Designing a nanobody against Methanopyrus kandleri archease

A phenylalanine on a helix, surrounded by acidic side chains, marks this site on archease from Methanopyrus kandleri. Every structure and binding change below was predicted by computation, not observed.

Target: MPWEEIEHTADAAFRVWADTPEDLLVEAAKALFDLITDLDAVEPEEEVEIEAEGGDLVELLHDWLEEIHFRHEIDGMLFSDFEVKELKKEEGWKVRGVARGEPYDPDRHPFHTEVKAVTYHNMKVEREDGRWVAEYVVDL

Starting nanobody: QWQLVESGGGLVQAGGSLRLSCTASGFDVDESLTGWYRQTAGNEREWVAFIIHRRFKIYADSVKGRFTISRDNAKNTVYLQMNSLKPEDTAVYYCATRSGGYRPGDFYWGQGTPVTVSS

In silico complex, binder last:
Amino acid sequence: MPWEEIEHTADAAFRVWADTPEDLLVEAAKALFDLITDLDAVEPEEEVEIEAEGGDLVELLHDWLEEIHFRHEIDGMLFSDFEVKELKKEEGWKVRGVARGEPYDPDRHPFHTEVKAVTYHNMKVEREDGRWVAEYVVDL
Amino acid sequence: QWQLVESGGGLVQAGGSLRLSCTASGFDVDESLTGWYRQTAGNEREWVAFIIHRRFKIYADSVKGRFTISRDNAKNTVYLQMNSLKPEDTAVYYCATRSGGYRPGDFYWGQGTPVTVSS
């Protein structure tokens, strides 16, 4: 055979649920950072302001996660606590919140997985049985 | 082995435009976190704009609506189009990319290209 399948880079996928869209954003961010490190190992001592927007909740979720991941990458921080301060729907969705954590310390923090990107692949945000549910995939 | 080469800086009048270029070698810009920082006199470097993954673009609040980051994968080059320049945009502009390790915050830097915006 003049061809063969080659191994692909593994991805990671999450399903997240919450009672409100605000809590859904919080739980989605926690899932991301529990993959990267152990949430319990990271002290939520320093606060980073996060602003995100999107035309719908899928775009908002993606922008929220990418803004947080971007700050992790550029500031060298790990995050373990997240709070939505304000979530508004006007012509589109806008969120203002915070991510709390501390600078990465290789002596104290496990670094399990590098996340290269939060993708739109199979991303969804839906109401199911009176709860908000999201699914998303990250590239490793 | 990784290299970043910046160009396009110079002197420009307030309200003017400038386009910065950053050509990479040793890695592909479309598979990395590559973007721009700047450093004003007496201050630490601050991030300006990044392209994340395929086409998600992030800008510092101070430059939103005025600066546009873009990428040409065939030339392995990232650009910063700076419009409506103000004197406070005067800085040394650095191209930066994420290091090859799993260490957040560890960036490779270019040499910097100075930009001066006169009033």
């Amino acid at each position: 055979m003049p061809w063969e399948e080659i191994e692909h880079t593994a991805d990671a996928a999450f399903r997240v649920w919450a009672d409100t869209p605000e809590d859904l954003l919080v739980e989605a961010a926690k899932a991301l950072f529990d993959l990267i490190t152990d949430l319990d190992a990271v002290e939520p001592e320093e606060e980073v302001e996060i602003e995100a927007e999107g035309g719908d909740l899928v775009e908002l979720l993606h922008d929220w996660l990418e803004e947080i991941h971007f700050r992790h990458e550029i500031d060298g921080m790990l995050f373990s606590d997240f709070e939505v301060k304000e979530l508004k729907k006007e012509e589109g969705w806008k969120v203002r919140g915070v991510a709390r954590g501390e600078p990465y310390d290789p002596d104290r923090h496990p670094f399990h997985t590098e996340v290269k990107a939060v993708t739109y692949h199979n991303m969804k945000v839906e109401r199911e049985d009176g709860r908000w549910v999201a699914e998303y995939v990250v590239d490793l | 082995q990784w290299q970043l080469v910046e160009s396009g800086g110079g002197l420009v009048q307030a309200g003017g435009s400038l386009r910065l270029s950053c050509t990479a070698s040793g890695f592909d810009v479309d598979e990395s976190l590559t973007g721009w920082y700047r450093q004003t006199a007496g201050n630490e470097r601050e991030w300006v704009a990044f392209i994340i993954h395929r086409r998600f673009k992030i800008y510092a609040d101070s430059v939103k609506g005025r600066f546009t980051i873009s990428r040409d994968n065939a030339k392995n080059t990232v650009y910063l189009q700076m419009n409506s320049l103000k004197p406070e945009d005067t800085a040394v502009y650095y191209c930066a990319t994420r290091s090859g390790g799993y260490r957040p915050g560890d960036f490779y830097w270019g040499q910097g290209t100075p930009v001066t915006v006169s009033s």

That phenylalanine, target F70, initially lay against the binder's W47, F50, I52 and I58, while CDR3 reached target E73 and E114. Residues belong to the binder unless labelled as the target's, and numbering is sequential rather than by an antibody scheme. Each step was compared with the parent sequence, meaning the best design so far.

Step 1 was L33->F, and the predicted verdict was an improved binder. In CDR1, leucine had touched only target E73, whereas phenylalanine also reached target F70 and I74, probably covering more of that hydrophobic patch. It was kept.

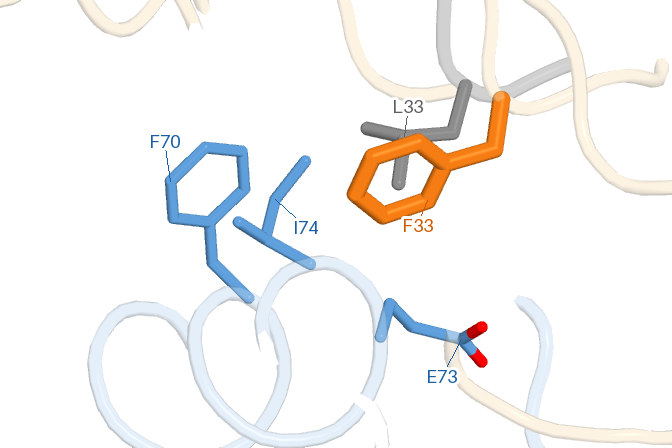
L33->F beside target F70, E73 and I74, with the old side chain gray, the new one orange and target residues blue. Here and below, any dashes link polar atoms that lie close in one sampled model; the description keeps to bonds found in a majority of the models.

Step 2, F33->P/I52->T/R98->Y, was expected to bind far less tightly than the parent sequence. The old residues had covered target F70 and I74 and formed salt bridges to target E73 and E114. The variant could not be placed reliably, and no single mutation could be blamed.

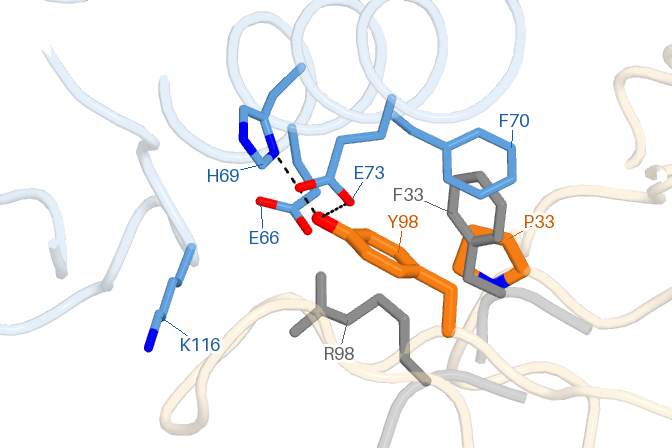
R98->Y and F33->P near target F70 and E73, with the old binder laid onto the new pose.

Step 3, F56->K/I58->Y/Y102->F, gave a predicted tighter complex. In CDR2, K56 formed salt bridges with target D63 and E66, plausibly suiting that acidic surface better than a ring. Y58 stayed on target F70, while position 102 let go of target F111 and E114. The G101 backbone gained a hydrogen bond to target E114 as R98 lost its salt bridge there. All three mutations were carried forward, their separate effects unknown.

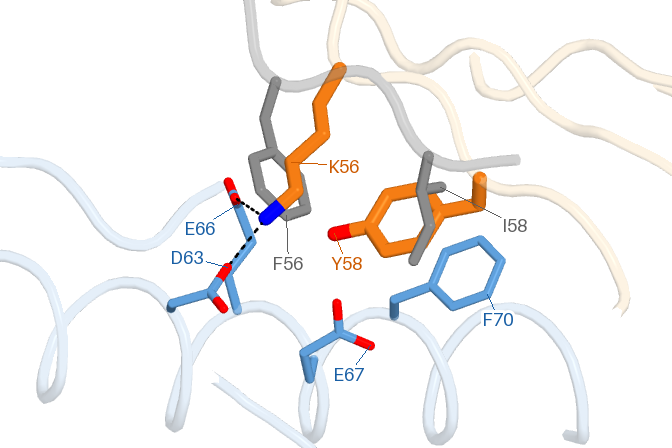
F56->K and I58->Y beside target D63, E66, E67 and F70.

In step 4, G105->R, predicted affinity fell sharply. This CDR3 glycine had made a backbone-to-backbone hydrogen bond with target E73. Arginine instead lay against target D75 and G76, and the loop lost contacts at G101 and P104, suggesting that it accommodated the long, charged side chain poorly.

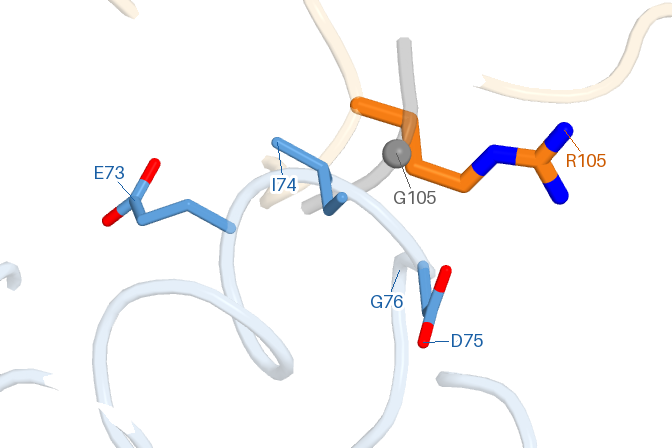
G105->R beside target E73, D75 and G76.

Per the model, step 5, R98->Y, probably impaired recognition severely. Arginine had formed a salt bridge from CDR3 to target E73, which neutral tyrosine cannot do. No dependable complex emerged, so the lost charge pair was a likely but unconfirmed cause.

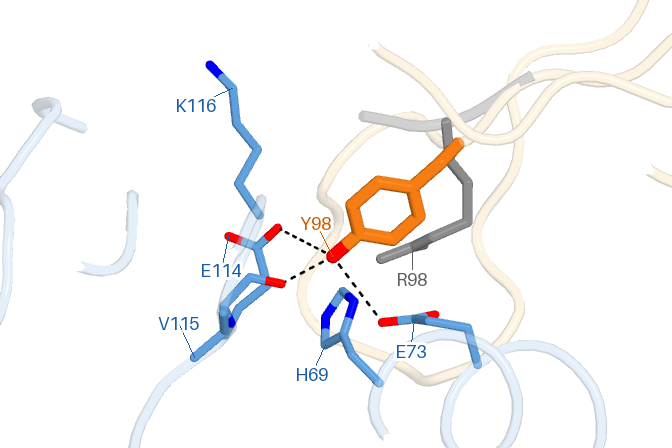
R98->Y near target E73 and E114, with the old binder overlaid on the new pose.

With F33->R in step 6, the binder was expected to bind about as tightly. Arginine gave up target F70 but formed a salt bridge to target E73 and a hydrogen bond to the target K116 backbone. R98 lost its own bridge, so gains and losses may have cancelled. F33 stayed.

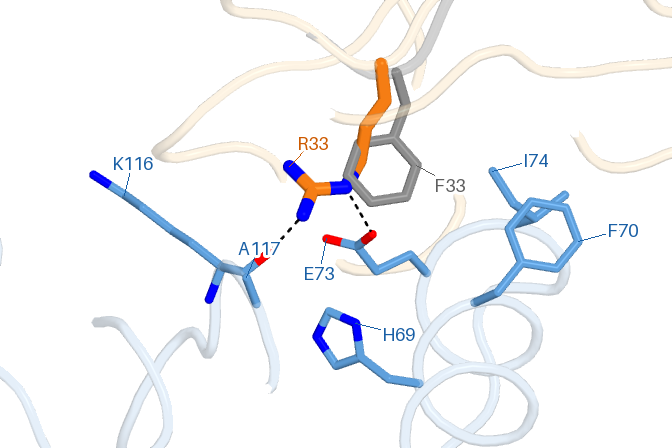
F33->R beside target F70, E73 and K116.

Step 7 was R54->S/R98->Y, and the computed verdict was an impaired binder. Salt bridges to target E66 and E73 became hydrogen bonds, with Y98 also bonding to target E114. Neutral donors seemed to be inadequate substitutes for positive charges here.

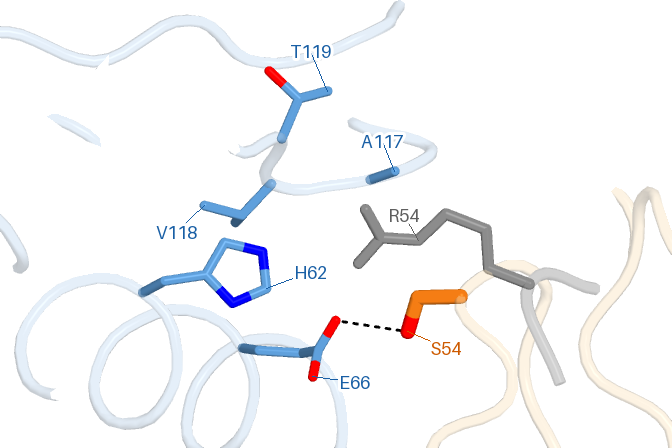
R54->S near target H62 and E66.

Step 8, T34->M/R98->Y/G101->Y, was predicted to bind much more weakly. T34 had made no stable contact, while R98 and G101 had held target E73 and E114, respectively. The new binding geometry was uncertain, and losing R98 could have been enough to explain the drop.

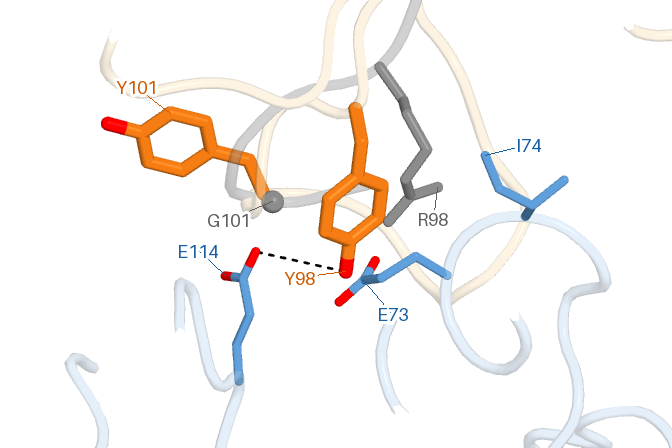
R98->Y and G101->Y near target E73, I74 and E114.

Step 9, F33->H/F50->N/Y58->H, gave a complex modelled as far looser, with no trustworthy arrangement. All three original rings had rested on target F70, and F50 also on target I74. Making them more polar together probably undid that hydrophobic cover.

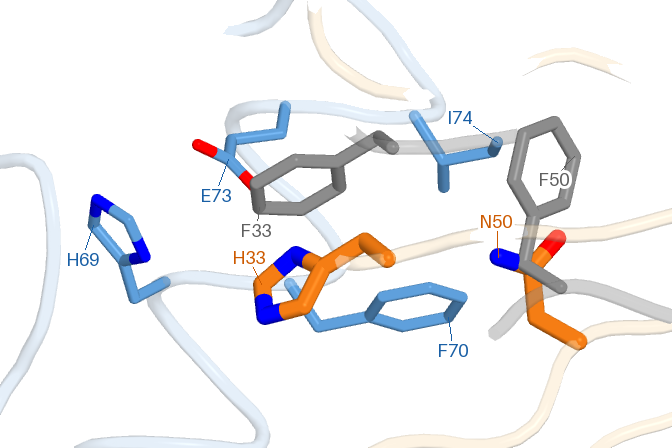
F33->H and F50->N near target F70, E73 and I74.

In step 10, D28->A/R98->Y, computed affinity fell steeply, and the binder again had no reliable placement. D28 in CDR1 had made no lasting target contact, and removing its negative charge did not compensate for losing the arginine that paired with target E73.

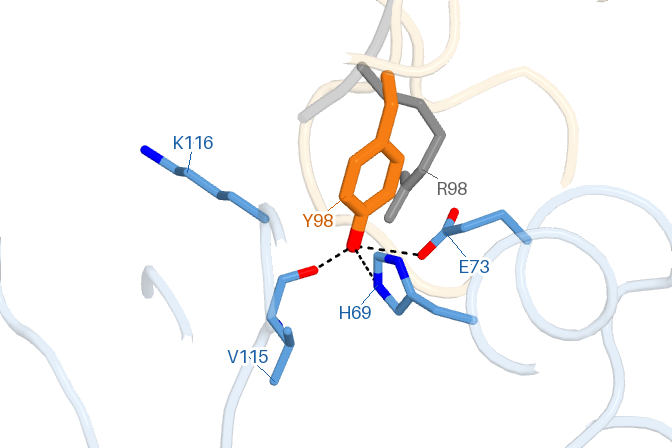
R98->Y near target H69, E73 and K116, with the old binder laid onto the new pose.

According to the model, step 11, G105->L, probably left recognition intact. Leucine lost the backbone bond to target E73 but settled against target H72, G76, Y104 and F111, partly taking over from the binder's P104. Hydrophobic packing may have repaid the lost bond as arginine had not. The parent sequence kept glycine.

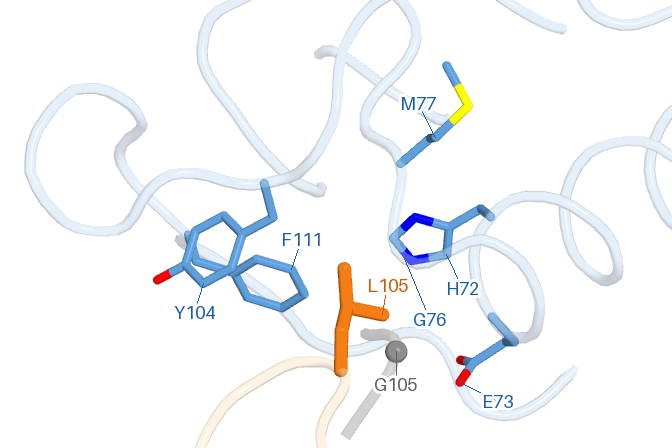
G105->L among target H72, G76, Y104 and F111, with the old binder overlaid on the new pose.

With G100->R in step 12, the binder was expected to bind slightly more tightly. Glycine had only grazed target E114. Arginine lay along it and hydrogen-bonded to the target L140 backbone, so its reach probably explained the small gain. It joined the parent sequence.

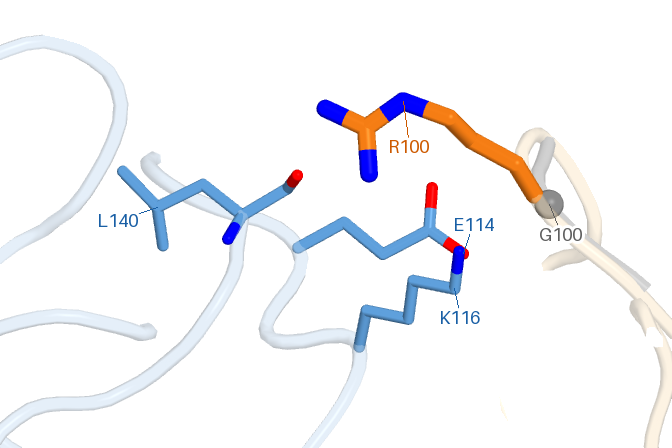
G100->R beside target E114, K116 and L140.

Step 13 was Y58->F/R100->G/P104->N, and the predicted verdict was an equivalent binder. The nanobody shifted and positions 100 and 104 disengaged, while F58 added target E66, and F33 and Y37 reached target I74. Those gains may have offset the CDR3 losses. None of the mutations was kept.

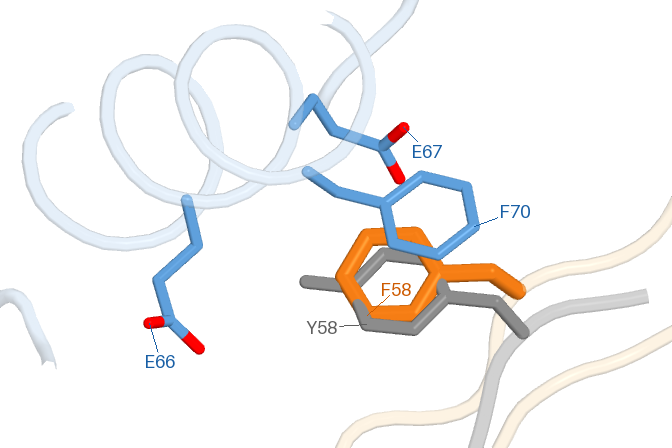
Y58->F beside target E66, E67 and F70.

In step 14, P104->F, modelled affinity fell. Both side chains touched target H72, G76, Y104 and F111, so those contacts did not explain it. The larger ring may have disturbed the loop, since G101 lost its bond to target E114 and R100 approached the similarly charged target K116.

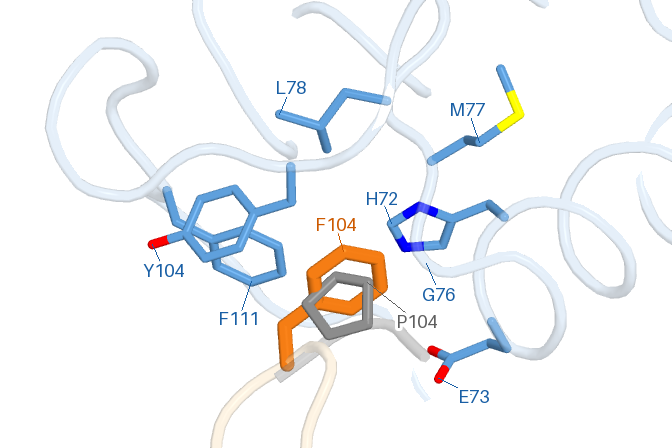
P104->F among target H72, G76, Y104 and F111.

Per the model, step 15, R55->G/R103->P, probably enhanced recognition greatly. Position 55 had no stable contact before or after, and P103 only brushed target Y104, where arginine had rested on target Y104 and P106. Elsewhere, I52 gained contact with target F70 and R54 a salt bridge to target E66. Glycine and proline may have favored better loop shapes, though neither was tested alone. Both were kept.

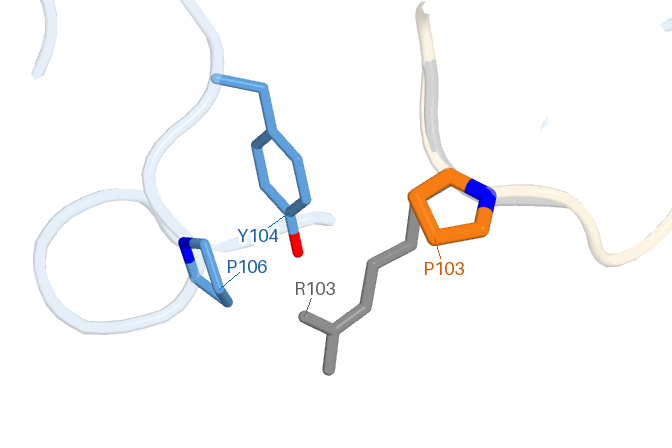
R103->P beside target Y104 and P106.

Step 16, F50->I/R54->K/G105->R, was expected to bind far less tightly. I50 still touched target F70 and I74, but K54 lost the bridge to target E66, and R105 traded the target E73 bond for bonds to the backbone of target I74 and D75. Step 4 made R105 a suspect, without clearing the others.

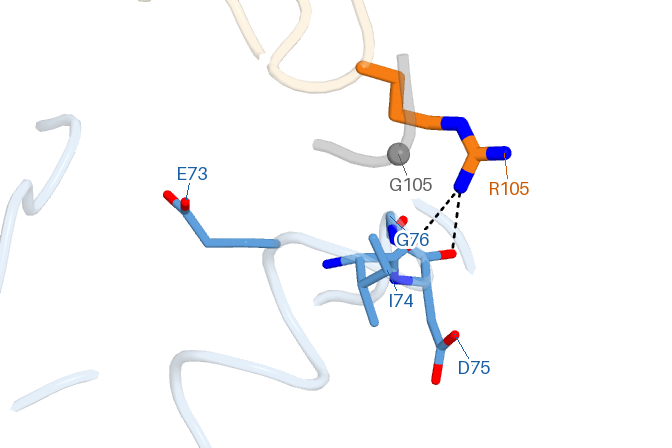
G105->R beside target E73, I74, D75 and G76.

Step 17, G101->Y/G105->L, gave a complex predicted to be about as tight as the parent sequence's. Position 101 swapped its hydrogen bond to target E114 for one to target E7, and L105 again replaced the target E73 bond with packing around target F111. F50 and I52 lost touch with target F70. The exchanges apparently balanced, and neither mutation was adopted.

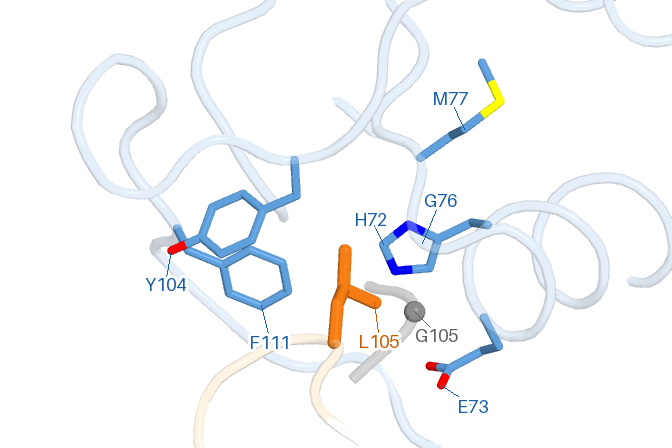
G105->L among target H72, G76, Y104 and F111, with the old binder laid onto the new pose.

The best design came from step 15 and was predicted to bind far better than the start. It carried L33->F/R55->G/F56->K/I58->Y/G100->R/Y102->F/R103->P.

Final nanobody: QWQLVESGGGLVQAGGSLRLSCTASGFDVDESFTGWYRQTAGNEREWVAFIIHRGKKYYADSVKGRFTISRDNAKNTVYLQMNSLKPEDTAVYYCATRSRGFPPGDFYWGQGTPVTVSS

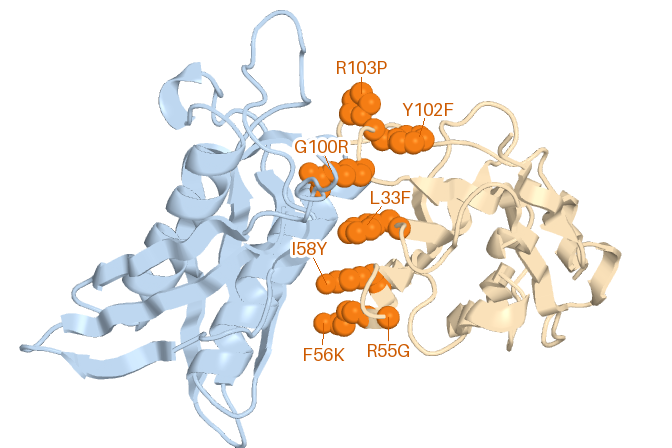
The final complex, with the target pale blue, the binder pale orange and side chains that differ from the start as orange spheres.

Overall, the predictions favored a hydrophobic, largely aromatic cover for target F70 and I74, supplied by F33, W47, F50, I52, Y58 and F107. Around it they favored positive side chains facing the acids: R98 at target E73, K56 at target D63 and E66, R54 at target E66 and, more modestly, R100 beside target E114. Glycine at 55 and proline at 103 were favored as a pair, despite offering little contact.

Near target H72 and F111, the compact P104 and G105 fitted well, and leucine was tolerated at 105. The changes to avoid, by these predictions, were tyrosine at 98, arginine at 105, phenylalanine at 104, and making several of the rings around target F70 polar at once.